Target, the UPF0102 protein H8706_07140 from Bacillota: MDKNKSDKSSSDKFSKKAFGKFGEDTASHYLTLRFYKILERNYRKRNAEVDIIAQKGKTLCFVEVKTRSNDKFGTPGEAVDFKKQQKIILGAQNYLAQTNWQGEVRFDVAEVYARKTKFGFKTHKINYIKNAFDNSD

Starting design, a 68-residue minibinder with three helices: LTMSDLDAEERRNARAMFERLHAFGPEQVRQFFLDGMREVREAGSRKARRLARVFRVAYARYLEEISQ

Here is the predicted structure of the unmutated complex.
């Protein structure tokens, strides 16, 4: 059972890691182009995980990055599942306590549509979803 | 507005931004630029204006490159 996991998961993990990093870099650049200040990337604590923490004015954004392919590997955009939302919310709570943030808080999703090319990856669409979910339980 | 009009930090940021723009298609790059210029008018801060200068230079170079 794990034999397939060890071989293919290593190769798939490497490909997914590179693809995911490209998506995160792209989302970070998108936010910078929209005049956000990038405060953290890959913010990780025990059970908390936030891809990007960014600020614009008095709003602090916790951003989940989803990288998708329109090719045969792509999946249509989906909402952040509840379990993942909880990890992001925990990360937000920790960051808010650490920094004593007094402004507004927002949870966003950056959907990056990209494909592998001969020399790397290329994005053909980004869908930025403000207020994709909230921490109201 | 050209690279030579930028200070050293702005030039570094413009080069980095120019390199990143190749990850996007022309339509998305155009939309980033239009949205950015709108935000500068609305915000008016010095920081926003510096970022806009950087983006204008990077975008001009992007357009020049893809027209070749």
């Amino acid at each position: 059972m794990d034999k397939n996991k060890s071989d293919k998961s290593s190769s798939d993990k490497f490909s997914k890691k590179a693809f995911g990093k490209f998506g995160e870099d792209t989302a970070s650049h998108y936010l910078t182009l929209r005049f956000y200040k990038i405060l953290e990337r890959n913010y990780r604590k025990r059970n908390a995980e936030v891809d990007i923490i960014a600020q614009k004015g008095k709003t602090l954004c916790f951003v989940e990055v989803k990288t998708r392919s329109n090719d045969k590997f792509g999946t249509p955009g989906e909402a952040v599942d509840f379990k993942k939302q909880q990890k992001i919310i925990l990360g937000a709570q920790n960051y808010l306590a650490q920094t004593n943030w007094q402004g507004e808080v927002r949870f966003d999703v950056a959907e990056v549509y990209a494909r592998k090319t001969k020399f790397g990856f290329k994005t053909h669409k980004i869908n930025y979803i403000k207020n994709a979910f909230d921490n109201s339980d | 507005l050209t690279m030579s009009d930028l200070d050293a930090e702005e030039r570094r940021n413009a080069r980095a931004m120019f390199e990143r723009l190749h990850a996007f298609g022309p339509e998305q790059v155009r939309q980033f630029f239009l949205d950015g210029m709108r935000e500068v008018r609305e915000a008016g801060s010095r920081k926003a204006r510096r970022l806009a200068r950087v983006f204008r230079v990077a975008y001009a170079r992007y357009l020049e490159e893809i027209s070749q």

The site centers on a target helix carrying Thr26, His29, Tyr30, Leu33 and Arg34, followed by Phe35 in a loop. Nearby target strands contribute Lys56 and the stretch from Thr123 to Ile126. All structures and binding outcomes here are computer predictions rather than measurements.

### Step 1: position 55

Methionine in place of Phe55 lowers predicted affinity. The original ring, on the binder's third helix, rests against target Leu33, whereas the variant cannot be placed reliably. A flexible chain may be a poor substitute for that broad, rigid surface.

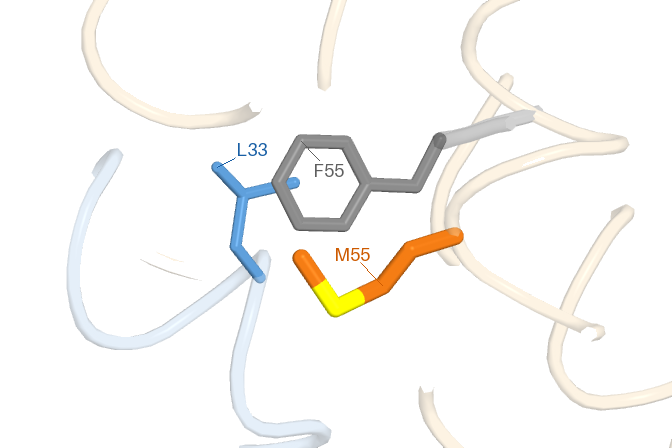
Methionine in place of Phe55 near target Leu33, with the old side chain gray, the new one orange and the target blue. Throughout, dashed lines are the polar contacts of just the one model drawn; only those that persist from model to model count as bonds in the text.

### Step 2: position 40

Proline in place of Val40 is predicted to destabilize the complex. Valine touches target Phe35 from the second helix, and with proline no dependable binding arrangement emerges. Proline lacks a backbone amide hydrogen, so it probably disturbs this helix.

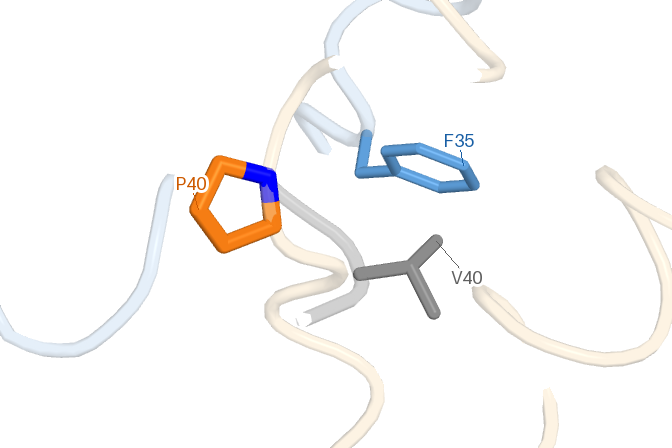
Proline in place of Val40, beside target Phe35.

### Step 3: position 52

With glutamine in place of Ala52, the modelled interaction gets weaker. The variant's placement is uncertain, and this third-helix alanine has no consistent target partner, so contacts do not explain the loss.

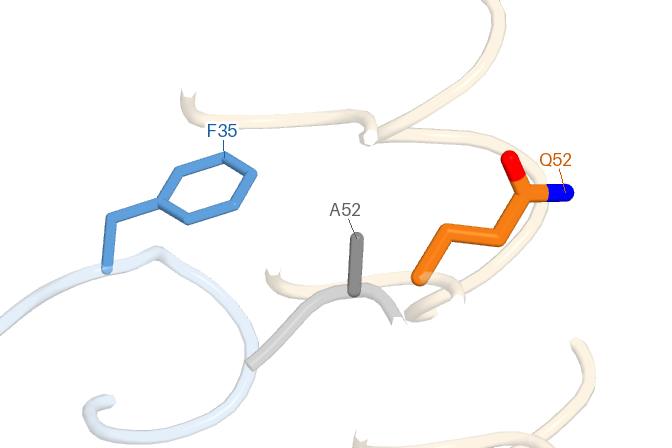
Glutamine in place of Ala52, with target Phe35.

### Step 4: position 39

Valine in place of Glu39 is predicted to diminish binding. From the second helix, glutamate forms salt bridges with target Arg34 and Lys56 and lies against target Phe35. Valine cannot pair with those positive charges, which may be why the variant finds no convincing fit.

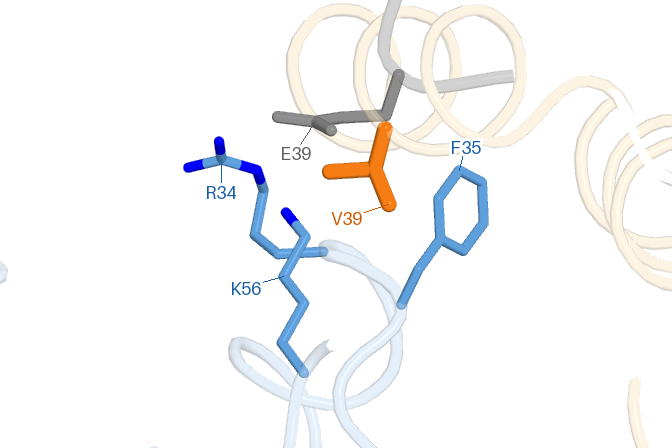
Valine in place of Glu39, overlaid on the parent's pose with target Arg34, Phe35 and Lys56.

### Step 5: position 40

Phenylalanine in place of Val40 leaves predicted affinity about the same. Both side chains meet target Phe35, while target Leu33 exchanges its contact with binder Met17 for one with binder Arg20. The larger ring brings no evident advantage, so valine stays.

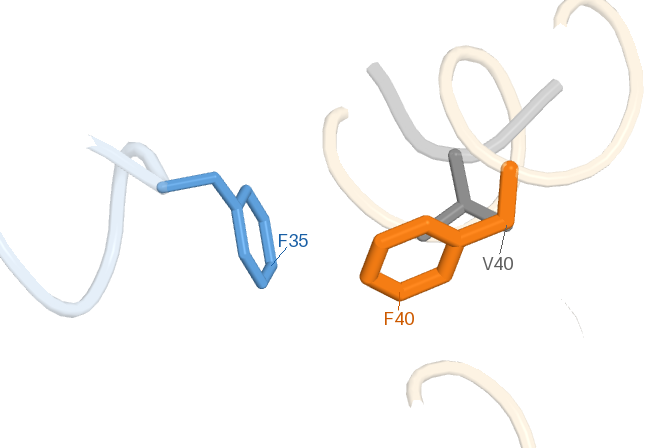
Phenylalanine in place of Val40, beside target Phe35.

### Step 6: position 55

Tyrosine in place of Phe55 makes the modelled interaction weaker. Phenylalanine's contact with target Leu33 gives way to an uncertain binding geometry. The substitution adds only a hydroxyl, suggesting that this spot lacks either room or a hydrogen-bond partner for it.

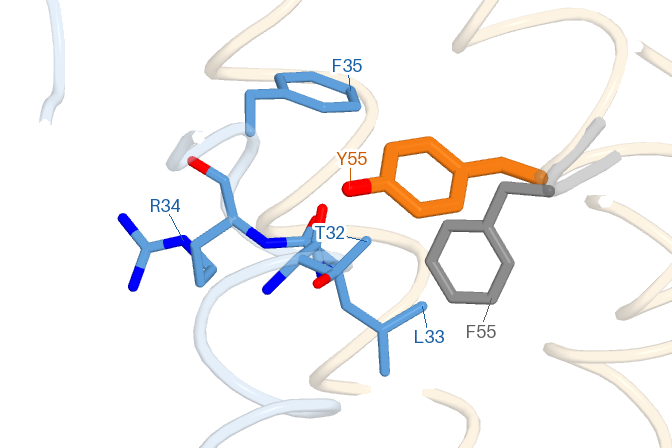
Tyrosine in place of Phe55, overlaid on the parent's pose with target Thr32, Leu33, Arg34 and Phe35.

### Step 7: position 32

With tryptophan in place of Phe32, predicted affinity is lower. This second-helix phenylalanine nestles against target Tyr30 and Leu33, but the variant has no trustworthy placement. The double ring may be too bulky for that space.

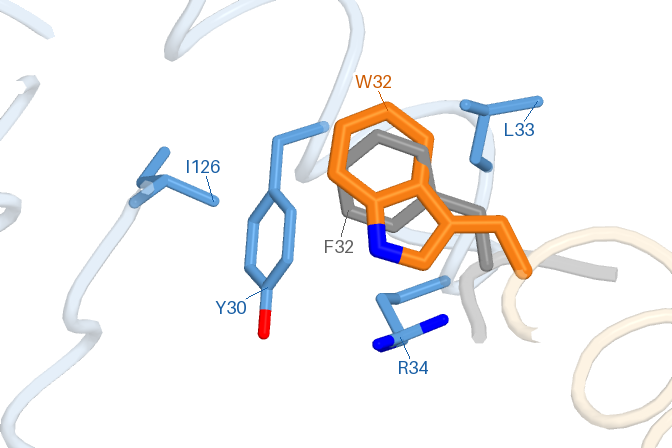
Tryptophan in place of Phe32, with target Tyr30, Leu33, Arg34 and Ile126.

### Step 8: position 55

Isoleucine in place of Phe55 is predicted to destabilize the complex. Where phenylalanine reaches target Leu33, isoleucine's contacts cannot be assigned with confidence. Hydrophobicity alone seems insufficient here, and the starting design remains the parent sequence.

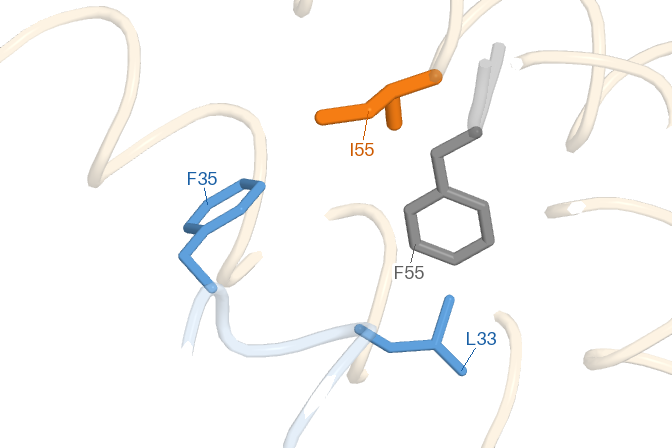
Isoleucine in place of Phe55, with target Leu33 and Phe35.

### Step 9: position 40

With leucine in place of Val40, the modelled interaction gets much stronger, and this variant becomes the parent sequence. Leucine keeps the contact with target Phe35. Elsewhere, binder Arg20 gains a contact with target Leu33 as binder Met17 loses its own, and binder Phe32 reaches target Arg34.

The same exchange at target Leu33 brings no benefit in step 5, so it is unlikely to be the whole explanation. More plausibly, leucine's extra reach fits the target ring better than valine does, without the bulk of phenylalanine.

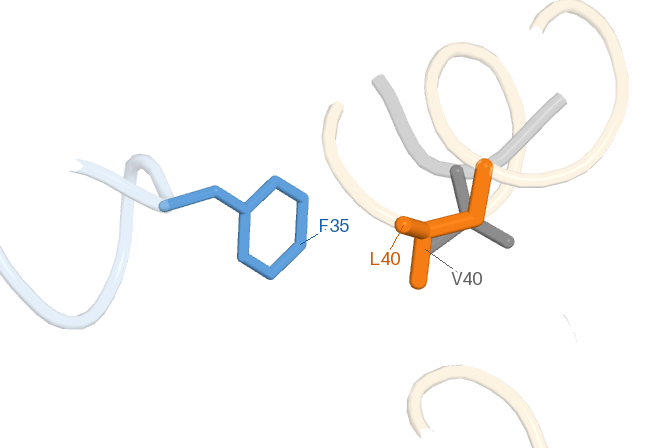
Leucine in place of Val40, beside target Phe35.

### Step 10: position 21

Methionine in place of Leu21 is predicted to boost binding, and it joins Leu40 in the parent sequence. Either residue touches target Leu33 from the first helix. Binder Met17 now meets target Leu33 and Phe35, and binder Phe24 reaches target Ile126, although binder Phe32 loses target Arg34. The unbranched, flexible methionine may let its neighbors settle more closely onto the target.

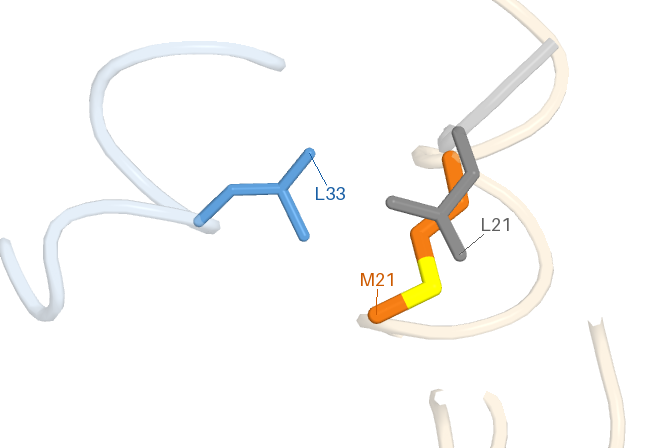
Methionine in place of Leu21, beside target Leu33.

### Step 11: position 24

Aspartate in place of Phe24 sharply lowers predicted affinity. From the loop after the first helix, the ring covers target Thr26, His29, Tyr30, Leu33 and Ile126. The variant yields no reliable complex, probably because a short, charged group cannot fill this largely nonpolar patch and is costly to bury.

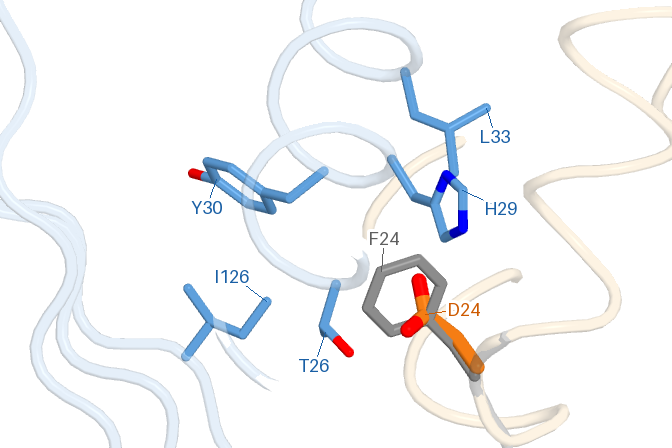
Aspartate in place of Phe24, overlaid on the parent's pose with target Thr26, His29, Tyr30, Leu33 and Ile126.

### Step 12: position 40

Isoleucine in place of Leu40 makes the modelled interaction much weaker. Both isomers touch target Phe35, so contacts alone do not explain the gap. Like valine, isoleucine branches next to the backbone, which may suit both the helix and the fit against the ring less well.

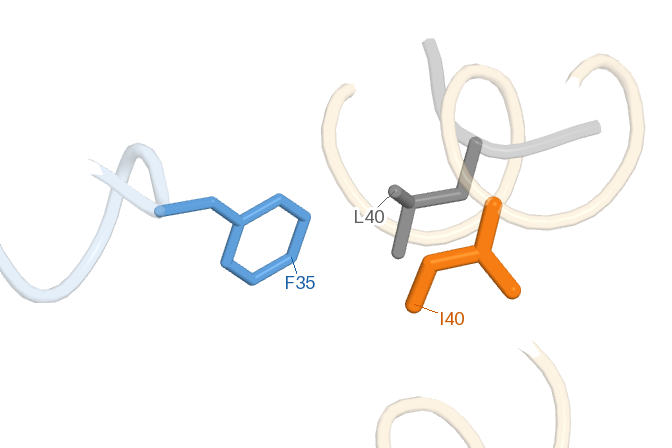
Isoleucine in place of Leu40, beside target Phe35.

### Step 13: position 25

With threonine in place of Gly25, predicted affinity is essentially unchanged. The loop glycine has no lasting target contact, while threonine grazes target Thr123 and binder Gln28 gains a hydrogen bond to the backbone of target His124. These peripheral additions bring no apparent net benefit, and the parent sequence keeps glycine.

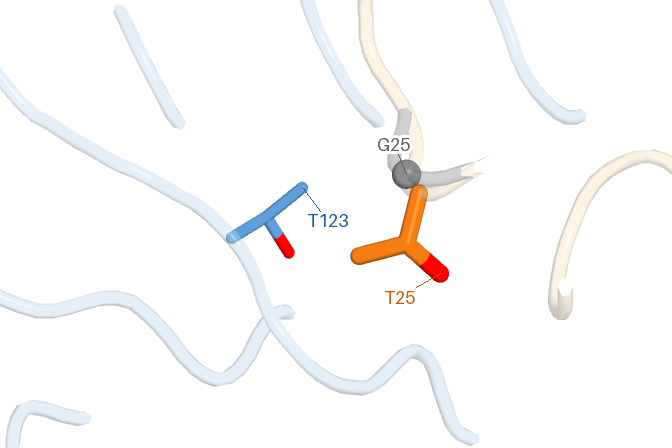
Threonine in place of Gly25, near target Thr123.

### Step 14: position 54

Alanine in place of Val54 leaves the modelled interaction about as strong as before. Neither residue consistently engages the target from this third-helix position, which fits the neutral result. The substitution is not carried forward.

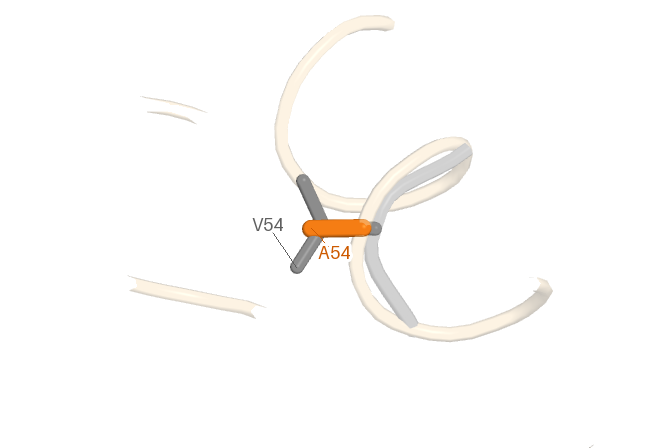
Alanine in place of Val54, with no target residue close enough to show.

### Step 15: position 21

Isoleucine in place of Met21 is predicted to diminish binding greatly. Methionine lies against target Leu33, whereas the variant has no well-defined position on the target. Methionine also outranks leucine, suggesting that this spot prefers an unbranched chain.

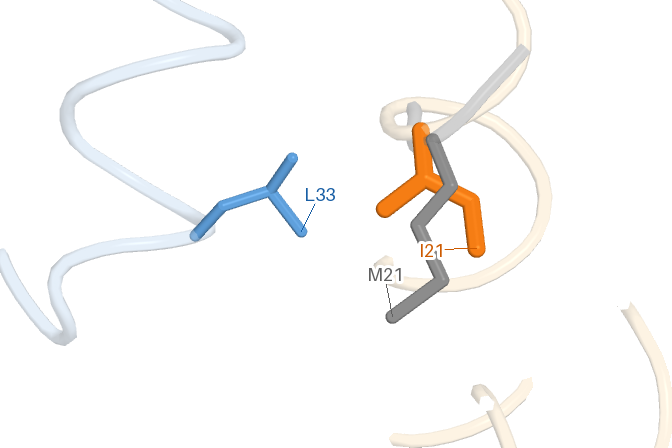
Isoleucine in place of Met21, overlaid on the parent's pose with target Leu33.

### Step 16: position 55

With valine in place of Phe55, predicted affinity is lower. In the current parent sequence the ring rests on target Phe35, and valine preserves that contact. However, binder Met17 loses target Phe35, while binder Phe32 gains target Arg34. The smaller side chain probably fills this hydrophobic cluster less completely.

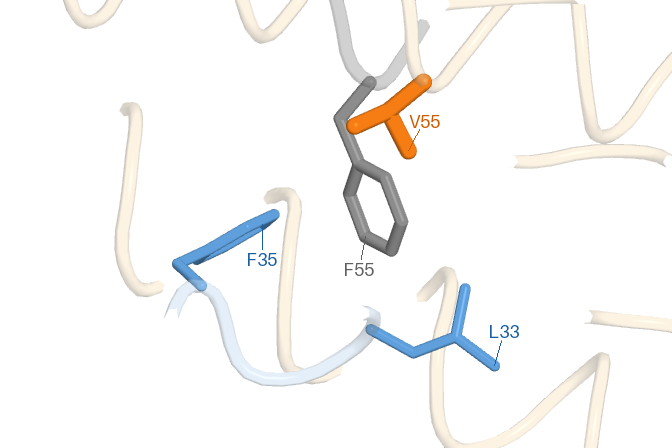
Valine in place of Phe55, with target Leu33 and Phe35.

### Step 17: position 40

Phenylalanine in place of Leu40 is predicted to destabilize the complex substantially. Contact with target Phe35 persists, so the difference presumably lies in the quality of the fit. This agrees with step 5, where phenylalanine only matches valine.

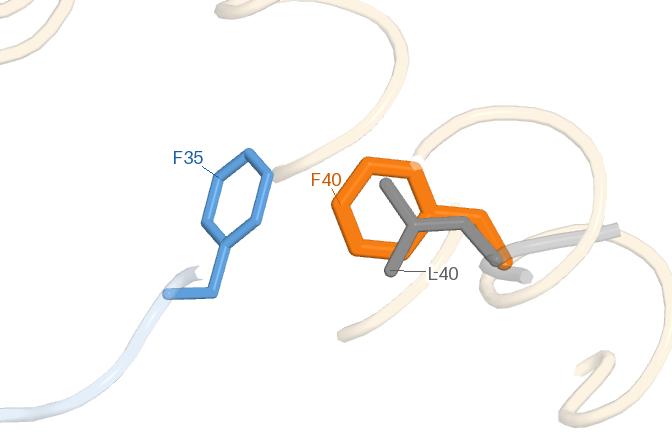
Phenylalanine in place of Leu40, beside target Phe35.

### What the predictions favor

The best design carries methionine in place of Leu21 and leucine in place of Val40, and its predicted affinity is much higher than that of the starting design.

Final sequence: LTMSDLDAEERRNARAMFERMHAFGPEQVRQFFLDGMRELREAGSRKARRLARVFRVAYARYLEEISQ

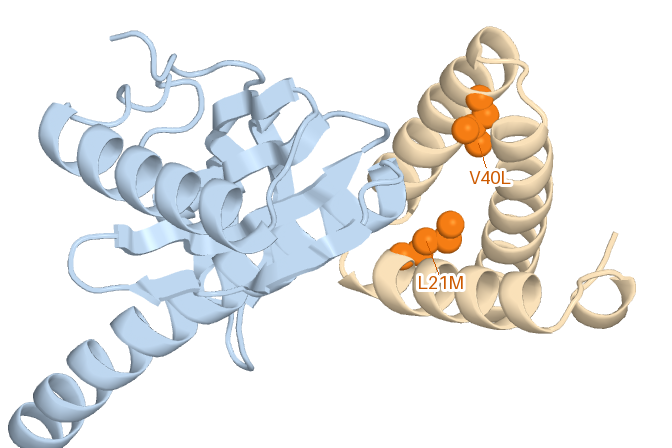
The final complex, with the target pale blue, the binder pale orange and the side chains that differ from the start as orange spheres.

The predictions favor a closely fitted hydrophobic surface around target Leu33 and Phe35. On the binder, that means flexible methionine at 21, leucine at 40 and phenylalanine at 32 and 55. Phenylalanine at 24 extends the surface toward target Thr26 and Ile126, while glutamate at 39 pairs with target Arg34 and Lys56. Binder Met17, Arg20, Ala23 and Leu51 also line the interface, but their preferences are untested, and positions 24, 32 and 39 are each compared with only one alternative.

For higher predicted affinity, avoid isoleucine at 21, aspartate at 24, tryptophan at 32 and trading the acid at 39 for valine. At 40, proline, valine, isoleucine and phenylalanine all fall short of leucine, and at 55 neither tyrosine nor the aliphatic side chains tried can replace phenylalanine. At these positions the target appears to need a particular side-chain shape as well as a nonpolar surface.